The target is alpha-L-fucosidase from Oppiella nova, possibly a single domain of it.

Target sequence: MEWMEEQPGEKTDHHRHTSHLFGVFPGHQFNWETTPTLANASLVSLKARGIDPKSEVKEWSFAWRTAIYARLRDAENAHHLLRELMADRNTCPNMFGLHPPMQIDGNFGITAAVAEMLVQSHEEVVELLSALPREWTAGHAKGLRARGGHQLDIYWANHTLNNVLITSTVAGDVKLRFGNTVKTITVTPSKPIHLDHNLNPIP

Starting minibinder sequence: SNEGVLELGFPFSPDIEVELKADKGPPPSIDVDIIASSDDISDEELESMAEKMVRWLKLLVGSDDVETTIRIRRR

Folding the sequences together gives this model.
Amino acid sequence: MEWMEEQPGEKTDHHRHTSHLFGVFPGHQFNWETTPTLANASLVSLKARGIDPKSEVKEWSFAWRTAIYARLRDAENAHHLLRELMADRNTCPNMFGLHPPMQIDGNFGITAAVAEMLVQSHEEVVELLSALPREWTAGHAKGLRARGGHQLDIYWANHTLNNVLITSTVAGDVKLRFGNTVKTITVTPSKPIHLDHNLNPIP
Amino acid sequence: SNEGVLELGFPFSPDIEVELKADKGPPPSIDVDIIASSDDISDEELESMAEKMVRWLKLLVGSDDVETTIRIRRR
Repeated sequence: MEWMEEQPGEKTDHHRHTSHLFGVFPGHQFNWETTPTLANASLVSLKARGIDPKSEVKEWSFAWRTAIYARLRDAENAHHLLRELMADRNTCPNMFGLHPPMQIDGNFGITAAVAEMLVQSHEEVVELLSALPREWTAGHAKGLRARGGHQLDIYWANHTLNNVLITSTVAGDVKLRFGNTVKTITVTPSKPIHLDHNLNPIP
Repeated sequence: SNEGVLELGFPFSPDIEVELKADKGPPPSIDVDIIASSDDISDEELESMAEKMVRWLKLLVGSDDVETTIRIRRR
């Protein structure tokens, strides 16, 4: 089943204004590459619309909007929402009491949103560090999954890629991108491929 | 094996570094390490942050019955 693409928002004007954002995340029909006008409209809509402080779905809204900002490569607004969610006045309400549609994707939540900031593979390319906040000067993420049966261990320093390890369950080609650097890497099962900051193999 | 294991380490904000680990197991386990470098963040706020991170990692591992370790310290 197309998990979220076929489930528009509810019948209010409030839901009409936000239902197209499902096309940005978890869907993929609205993006900078193929629909730049709709991607920009999604940013405008997202920035204009605050989070309803009375909504019992507040935490889900923070996580979902963080993932949308990540998909739109707006690292600073994604980071801002993460910080607001962690603030002491933004208590995490009943996530387990949320309505079934918001609980369907067991991977959805703030960890999925952070993963979207670091690896995106819903297009034909696996993009690394798509929405890395400037304050995340160094770090790592191990065990991230990309479409096509790939696992990525990513290390960054000085706010840029340092190295990445790719482990795959399939043989074939993987197109990787970091910033303006694009490389096609040939992978085989059970043979990890180690790449430097320019996406060149390291023996 | 790295299958079923997610590790994240980064300076969440200028005042907070985090190290998160979720292992689907068996047995499943979660580790949350938070290092705060500012007195502007209360102990209650740090504990709330850690509890939120644990709750989200439990969703990832798919179990509420998970060995959980939380470490919070100040630098």

All structures and changes in binding described here are computational predictions, and none has been checked by experiment.

How does a binder with Glu3→Leu, Phe10→Leu and Lys52→Ser compare with the start? It is expected to be a weaker binder. Loop residue Leu3 settles against the target's Gln151, and Leu10, in the first strand, keeps the contacts Phe10 made with the target's Trp136 and Trp156. In the first helix, Ser52 gives up the lysine's hydrogen bond to the target's Leu85 backbone and only grazes Met86. The shorter reach may matter, though the three effects cannot be separated.

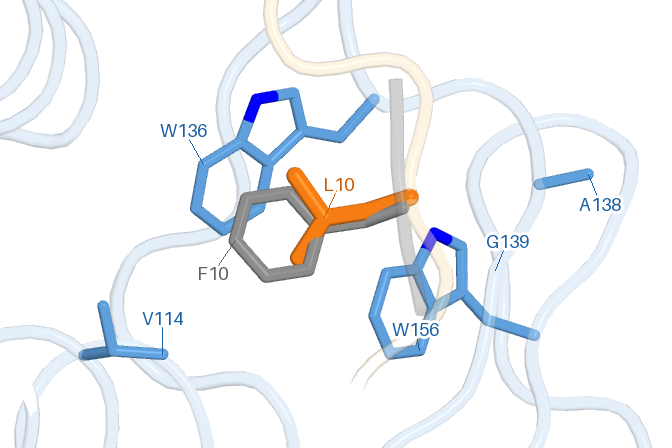
Phe10→Leu near the target's Trp136 and Trp156, with the old side chain gray, the new one orange and target residues blue. Dashes in these pictures mark polar contacts in a single prediction; a bond that most other predictions lack is treated as absent in the text.

What happens with Phe12→Arg, Ser13→Lys and Leu57→Met? This mutant is far less likely to bind, by the model, which cannot place it reliably on the target. In the starting design, strand residue Phe12 lies against the target's Leu82, Arg83 and Met86, Ser13 meets Arg83, and helix residue Leu57 brushes Thr111. Two new positive charges beside Arg83, along with the loss of a ring, are a plausible but unproven cause.

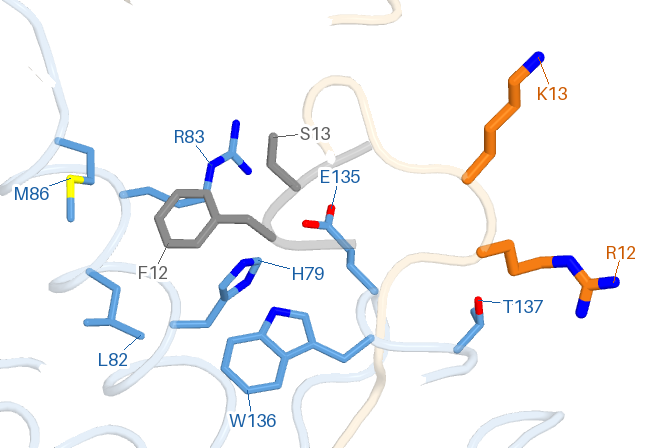
Phe12→Arg and Ser13→Lys, laid onto the earlier pose, near the target's Leu82, Arg83 and Met86.

What does Leu60→Tyr do in the binder's first helix? It scores above the starting design. Leu60 has no consistent contact with the target, whereas the longer tyrosine just reaches the target's loop at Gly106 and Asn107. The ring may fill spare room there, although so light a touch hardly explains the gain. This mutant becomes the running best, and Tyr60 is carried forward.

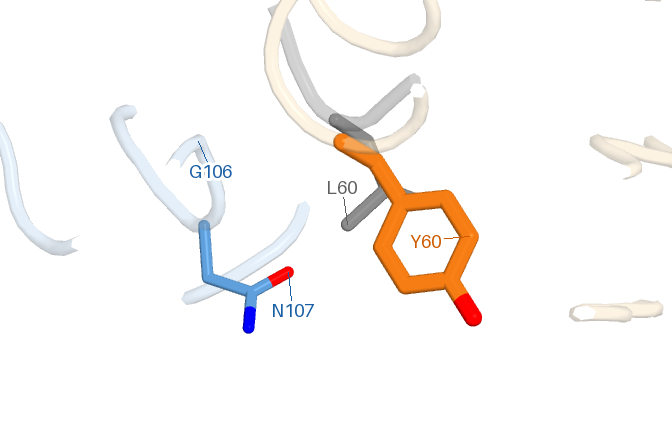
Leu60→Tyr beside the target's Gly106 and Asn107.

How does the running best respond to Phe12→Glu? The mutant is expected to be a much weaker binder. Of Phe12's partners on the target, glutamate keeps only Met86, losing Leu82, Arg83 and the backbone hydrogen bond to His79. The binder's Phe10, Trp56 and Leu59 also lose contacts. A flexible, charged chain seems a poor substitute for a flat ring on this partly hydrophobic patch, even with a positive arginine nearby.

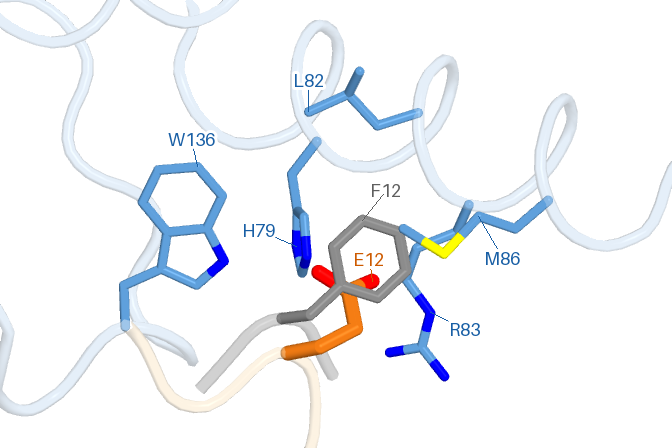
Phe12→Glu among the target's His79, Leu82, Arg83 and Met86.

What is the effect of Arg55→Ser in the first helix? The mutant scores level with the running best and is not kept. Arg55 forms a salt bridge with the target's Glu59, while serine only skims Pro93. Elsewhere, the binder's Phe12 gains a backbone hydrogen bond to the target's Trp136, and the binder's Trp56 and Leu59 lose some packing. The salt bridge appears dispensable, perhaps because water competes well for charged groups.

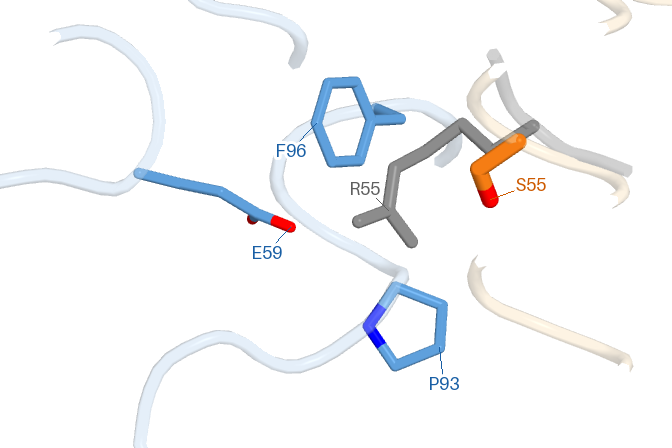
Arg55→Ser near the target's Glu59 and Pro93.

And Trp56→Phe, one position along the helix? The model finds this mutant about as likely to bind, so Trp56 stays. Phenylalanine preserves the tryptophan's contacts with the target's Glu59, Leu85, Met86 and Ile110, and adds Met95. A smaller aromatic ring apparently covers this largely nonpolar site well enough.

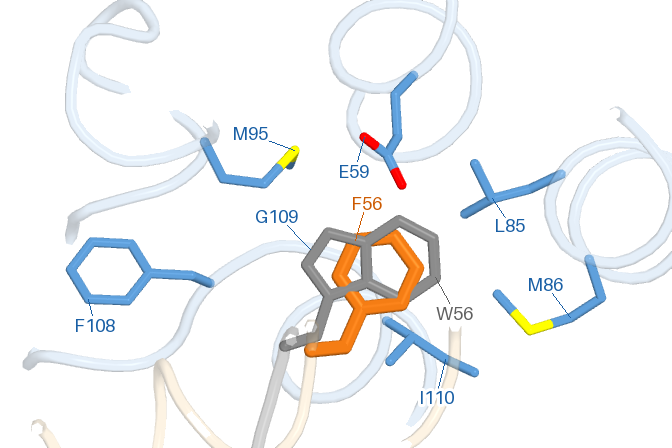
Trp56→Phe among the target's Glu59, Leu85, Met86, Met95 and Ile110.

Where do Glu3→His, Gly9→His and Lys52→Phe leave the binder? It scores far below the running best. His3 remains at the fringe of the interface, and His9 keeps the backbone hydrogen bond with the target's His140 while adding side-chain contact. Phe52 rests against the target's Glu59, Leu85 and Met86, but cannot make the lysine's hydrogen bonds to the backbone of Leu85, Met86 and Asp88. The binder's Trp56 also loses touch with Leu85. Both mutants lacking Lys52 so far do worse, which suggests its amine is useful, but each carries other mutations.

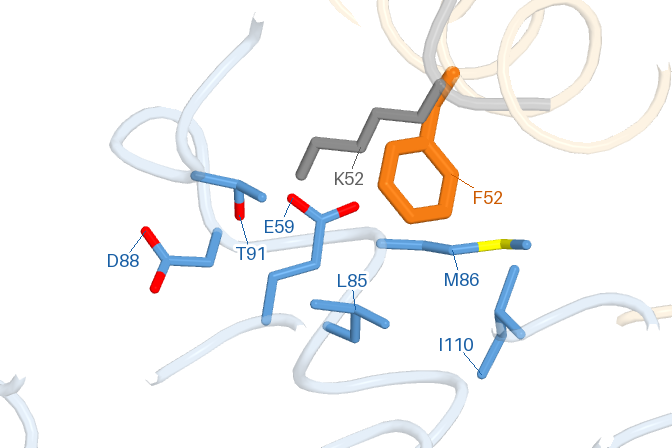
Lys52→Phe near the target's Glu59, Leu85, Met86 and Asp88.

What follows from Gly9→Pro in the first strand? Binding becomes much less likely, by the model. Gly9 pairs backbone to backbone with the target's His140, whereas proline has no amide hydrogen to donate and fits poorly in a sheet. The binder shifts, with Pro9 meeting the target's Trp136, Glu7 losing its pairing with Lys142, and Leu8 leaving Ala141. Disrupted strand pairing is the likely cause.

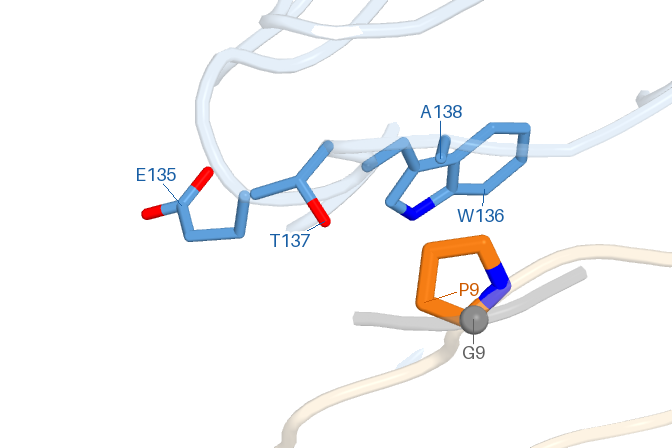
Gly9→Pro, with the old binder laid onto the new pose, near the target's Glu135, Trp136, Thr137 and Ala138.

How does the combination of Phe10→Tyr, Glu19→Gln and Arg55→Ile fare? A weaker binder is expected. Tyr10 still lies against the target's Trp136 and Trp156, and Gln19, in the second strand, brushes His140 as glutamate does. Ile55 trades the salt bridge with the target's Glu59 for contact with Met95. Since serine loses that bridge without penalty, the cause may be a hydroxyl among the tryptophans or a branched residue in the helix. The contacts do not settle it.

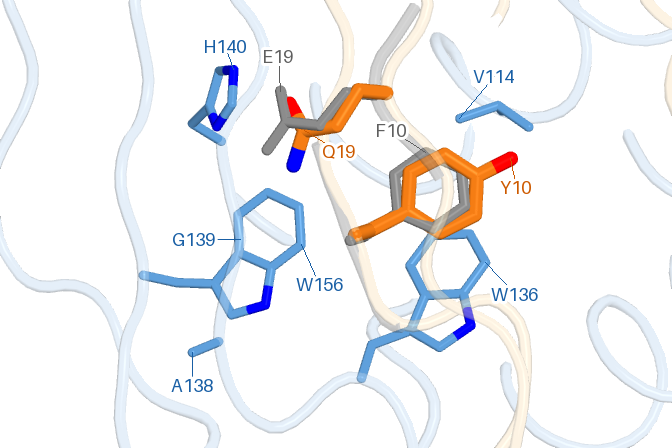
Phe10→Tyr and Glu19→Gln near the target's Trp136, His140 and Trp156.

What comes of Gly9→Phe? The mutant scores about the same as the running best, which keeps Gly9. Phenylalanine preserves the backbone hydrogen bond with the target's His140 and lays its ring against Gly139 and His140, while the binder's Glu7 also gains contact with His140. There seems to be room for bulk as long as the backbone can pair, though the added contact brings no clear benefit.

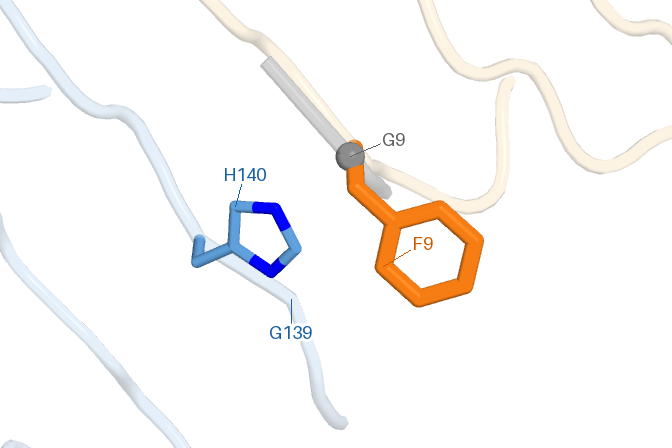
Gly9→Phe beside the target's Gly139 and His140.

What if the binder takes Asn2→Tyr, Leu6→Gln and Trp56→Gln? It is less likely to bind, by the model. Tyr2 reaches the target's Phe25, and Gln6 turns a loose strand contact into a backbone hydrogen bond with Lys142. Gln56 stays against the target's Met86 and Ile110 and bonds to the Ile110 backbone, but loses Glu59 and Leu85. The binder's Phe12 also loses its bond to the target's His79. Removing the ring at 56 may outweigh the new bonds, although that mutation is not tested alone.

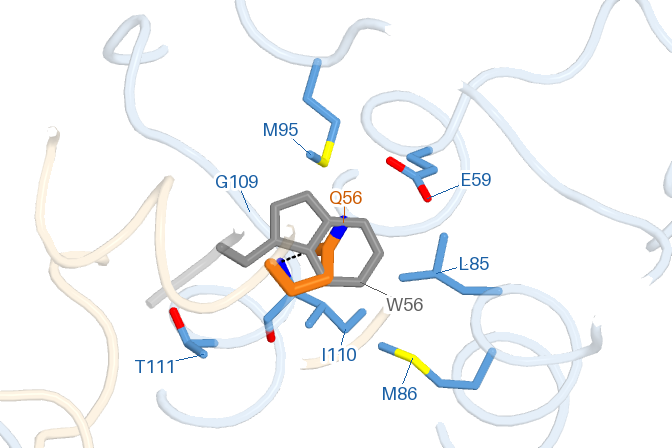
Trp56→Gln among the target's Glu59, Leu85, Met86 and Ile110.

What does Glu19→Asp do in the second strand? The expected binding strength is essentially unchanged, and Glu19 stays. Both acids make only glancing contact with the target's His140, so shortening the side chain probably has little to disturb.

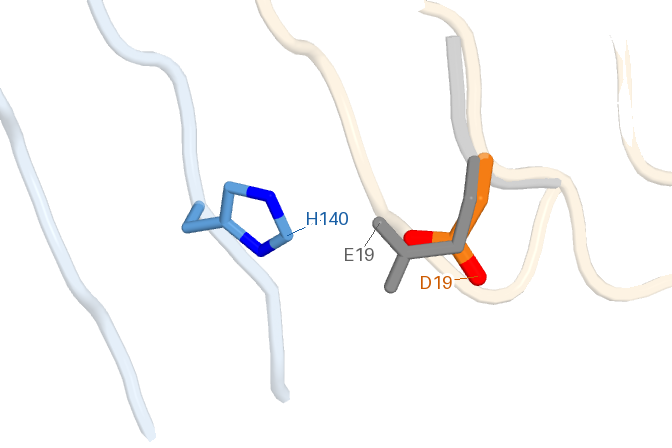
Glu19→Asp near the target's His140.

How do Leu6→Tyr, Glu7→Lys and Leu8→Asn play out in the first strand? The mutant scores far below the running best, and no dependable bound arrangement emerges. Before the change, Leu6 loosely borders the target's Leu144, Glu7 pairs with Lys142, and Leu8 rests on Ala141. Placing lysine beside lysine and a small polar residue against a nonpolar surface could both hurt, but this remains a guess.

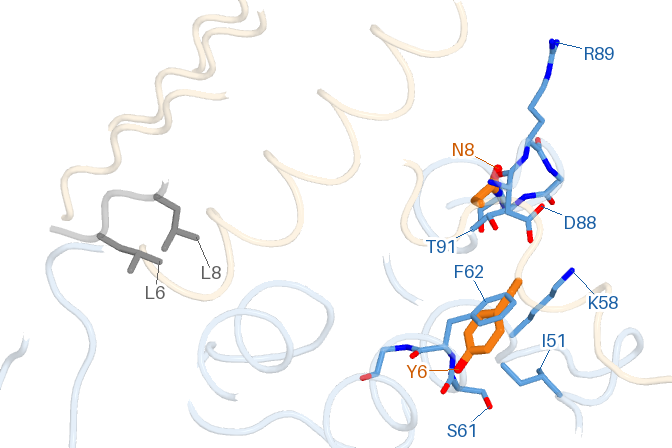
Leu6→Tyr and Leu8→Asn, laid onto the earlier pose, with target residues including Lys58, Phe62 and Arg89.

What is the result of Glu3→Lys, Pro14→Glu and Glu45→Lys? Binding is about as likely as before, by the model, and none of them is kept. Lys3 loses the glutamate's faint target contacts, and helix residue Lys45 just reaches the target's Arg89. Loop residue Glu14 puts a like charge near the target's Glu135, where proline sits snugly. Any repulsion may be softened by water or offset by new contacts from the binder's Lys58 and Asp64 to the target's Phe96.

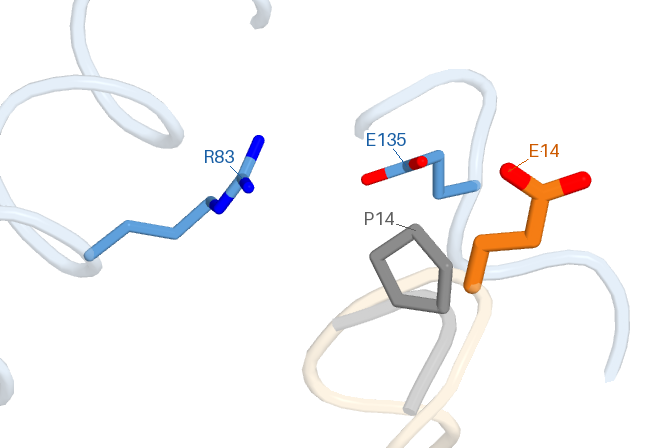
Pro14→Glu near the target's Arg83 and Glu135.

How does Phe12→His compare? It scores on a par with the running best, so Phe12 remains. Histidine holds on to the target's Arg83 and Met86, though not Leu82 or the bond to His79. The binder's Pro11 gains a backbone hydrogen bond to the target's Trp136, and its Lys52 swaps a bond to Asp88 for a salt bridge with Glu59. Set beside the glutamate and arginine mutants, this suggests that a flat, largely uncharged ring is what suits position 12.

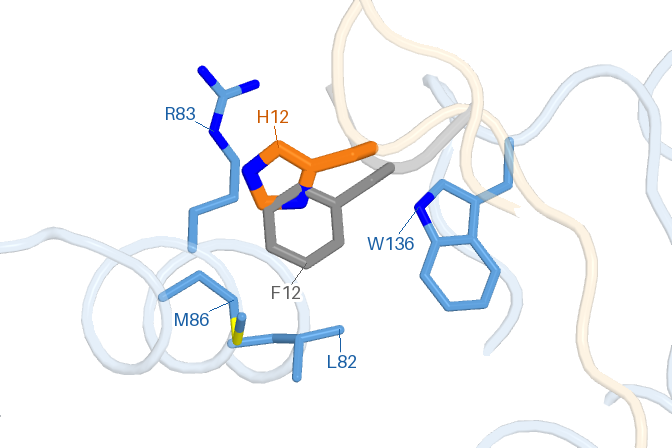
Phe12→His beside the target's Leu82, Arg83, Met86 and Trp136.

What do Glu7→Leu, Pro11→Asp and Leu57→Phe bring? This mutant is expected to bind far more weakly. Leu7 still pairs with the target's Lys142 but offers it no opposite charge. Asp11 exchanges proline's contact with the target's Trp136 for a backbone hydrogen bond with Ala138, and Phe57 loses the leucine's light touch on Thr111. The binder's Phe12 also shifts its backbone bond from the target's His79 to Trp136. Lost charge pairing or lost proline packing may contribute, but the contacts do not readily explain so large a drop.

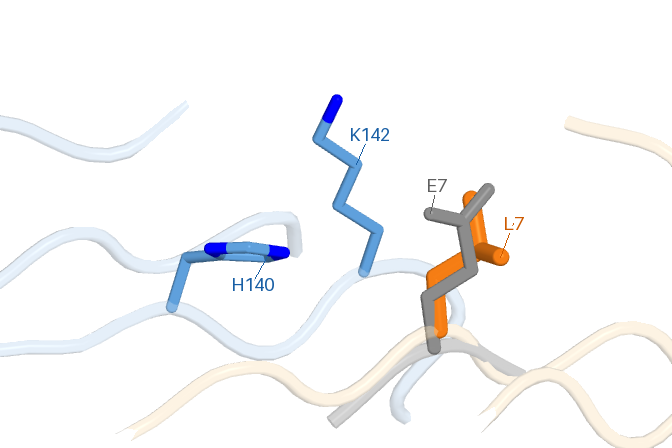
Glu7→Leu beside the target's His140 and Lys142.

What happens with Leu8→Tyr, Trp56→His and Asp64→Glu? The mutant is more likely to bind, by the model. Where Leu8 rests only on the target's Ala141, Tyr8 also reaches Thr111, Val114, Leu118 and Leu144, and hydrogen-bonds to the backbone of Thr111 and Ala115. His56 gives up the target's Leu85 but keeps Met86 and Ile110, adds Met95 and Gly109, and hydrogen-bonds to Glu59 and the Ile110 backbone. Loop residue Glu64 newly skims the target's Phe96. Rings that combine packing with hydrogen bonding plausibly explain the gain, though no single mutation can take the credit. All three are kept.

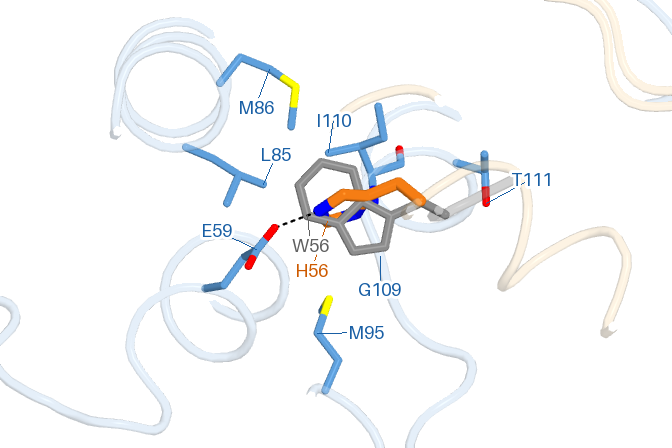
Trp56→His among the target's Glu59, Met86, Met95, Gly109 and Ile110.

This mutant is the best design overall. It carries Leu8→Tyr, Trp56→His, Leu60→Tyr and Asp64→Glu, scores above the start, and has a confidently predicted interface.

Final sequence: SNEGVLEYGFPFSPDIEVELKADKGPPPSIDVDIIASSDDISDEELESMAEKMVRHLKLYVGSEDVETTIRIRRR

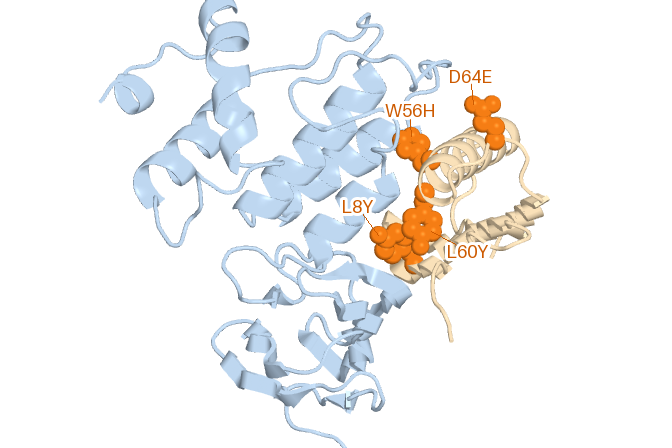
The final complex, with the target pale blue, the binder pale orange and the side chains that differ from the start as orange spheres.

For this target, the predictions favor a binder that docks with both a strand and a helix. The strand pairs through binder residues 7 and 9 with the target's Lys142 and His140, so position 9 needs a backbone that can hydrogen-bond, as with glycine or phenylalanine. The best design has Glu7 to complement the target's Lys142, Tyr8 reaching toward Val114 and Leu118, and Phe10 and Pro11 against Trp136. Position 12 does best with a ring, phenylalanine or histidine, over the target's Arg83 and Met86.

On the helix, the predictions favor an aromatic side chain at 56 against the target's Met86 and Ile110, and tyrosine at 60, which ends up against Thr111. Lys52, bonding to the target's backbone at Leu85 and Asp88, also looks worth keeping, while the salt bridge from Arg55 appears optional. The clearest things to avoid are proline at 9 and glutamate at 12. Positive charges at 12 and 13, and replacements for Glu7, Phe10 or Lys52, are also disfavored, though only on the evidence of mutants with several changes.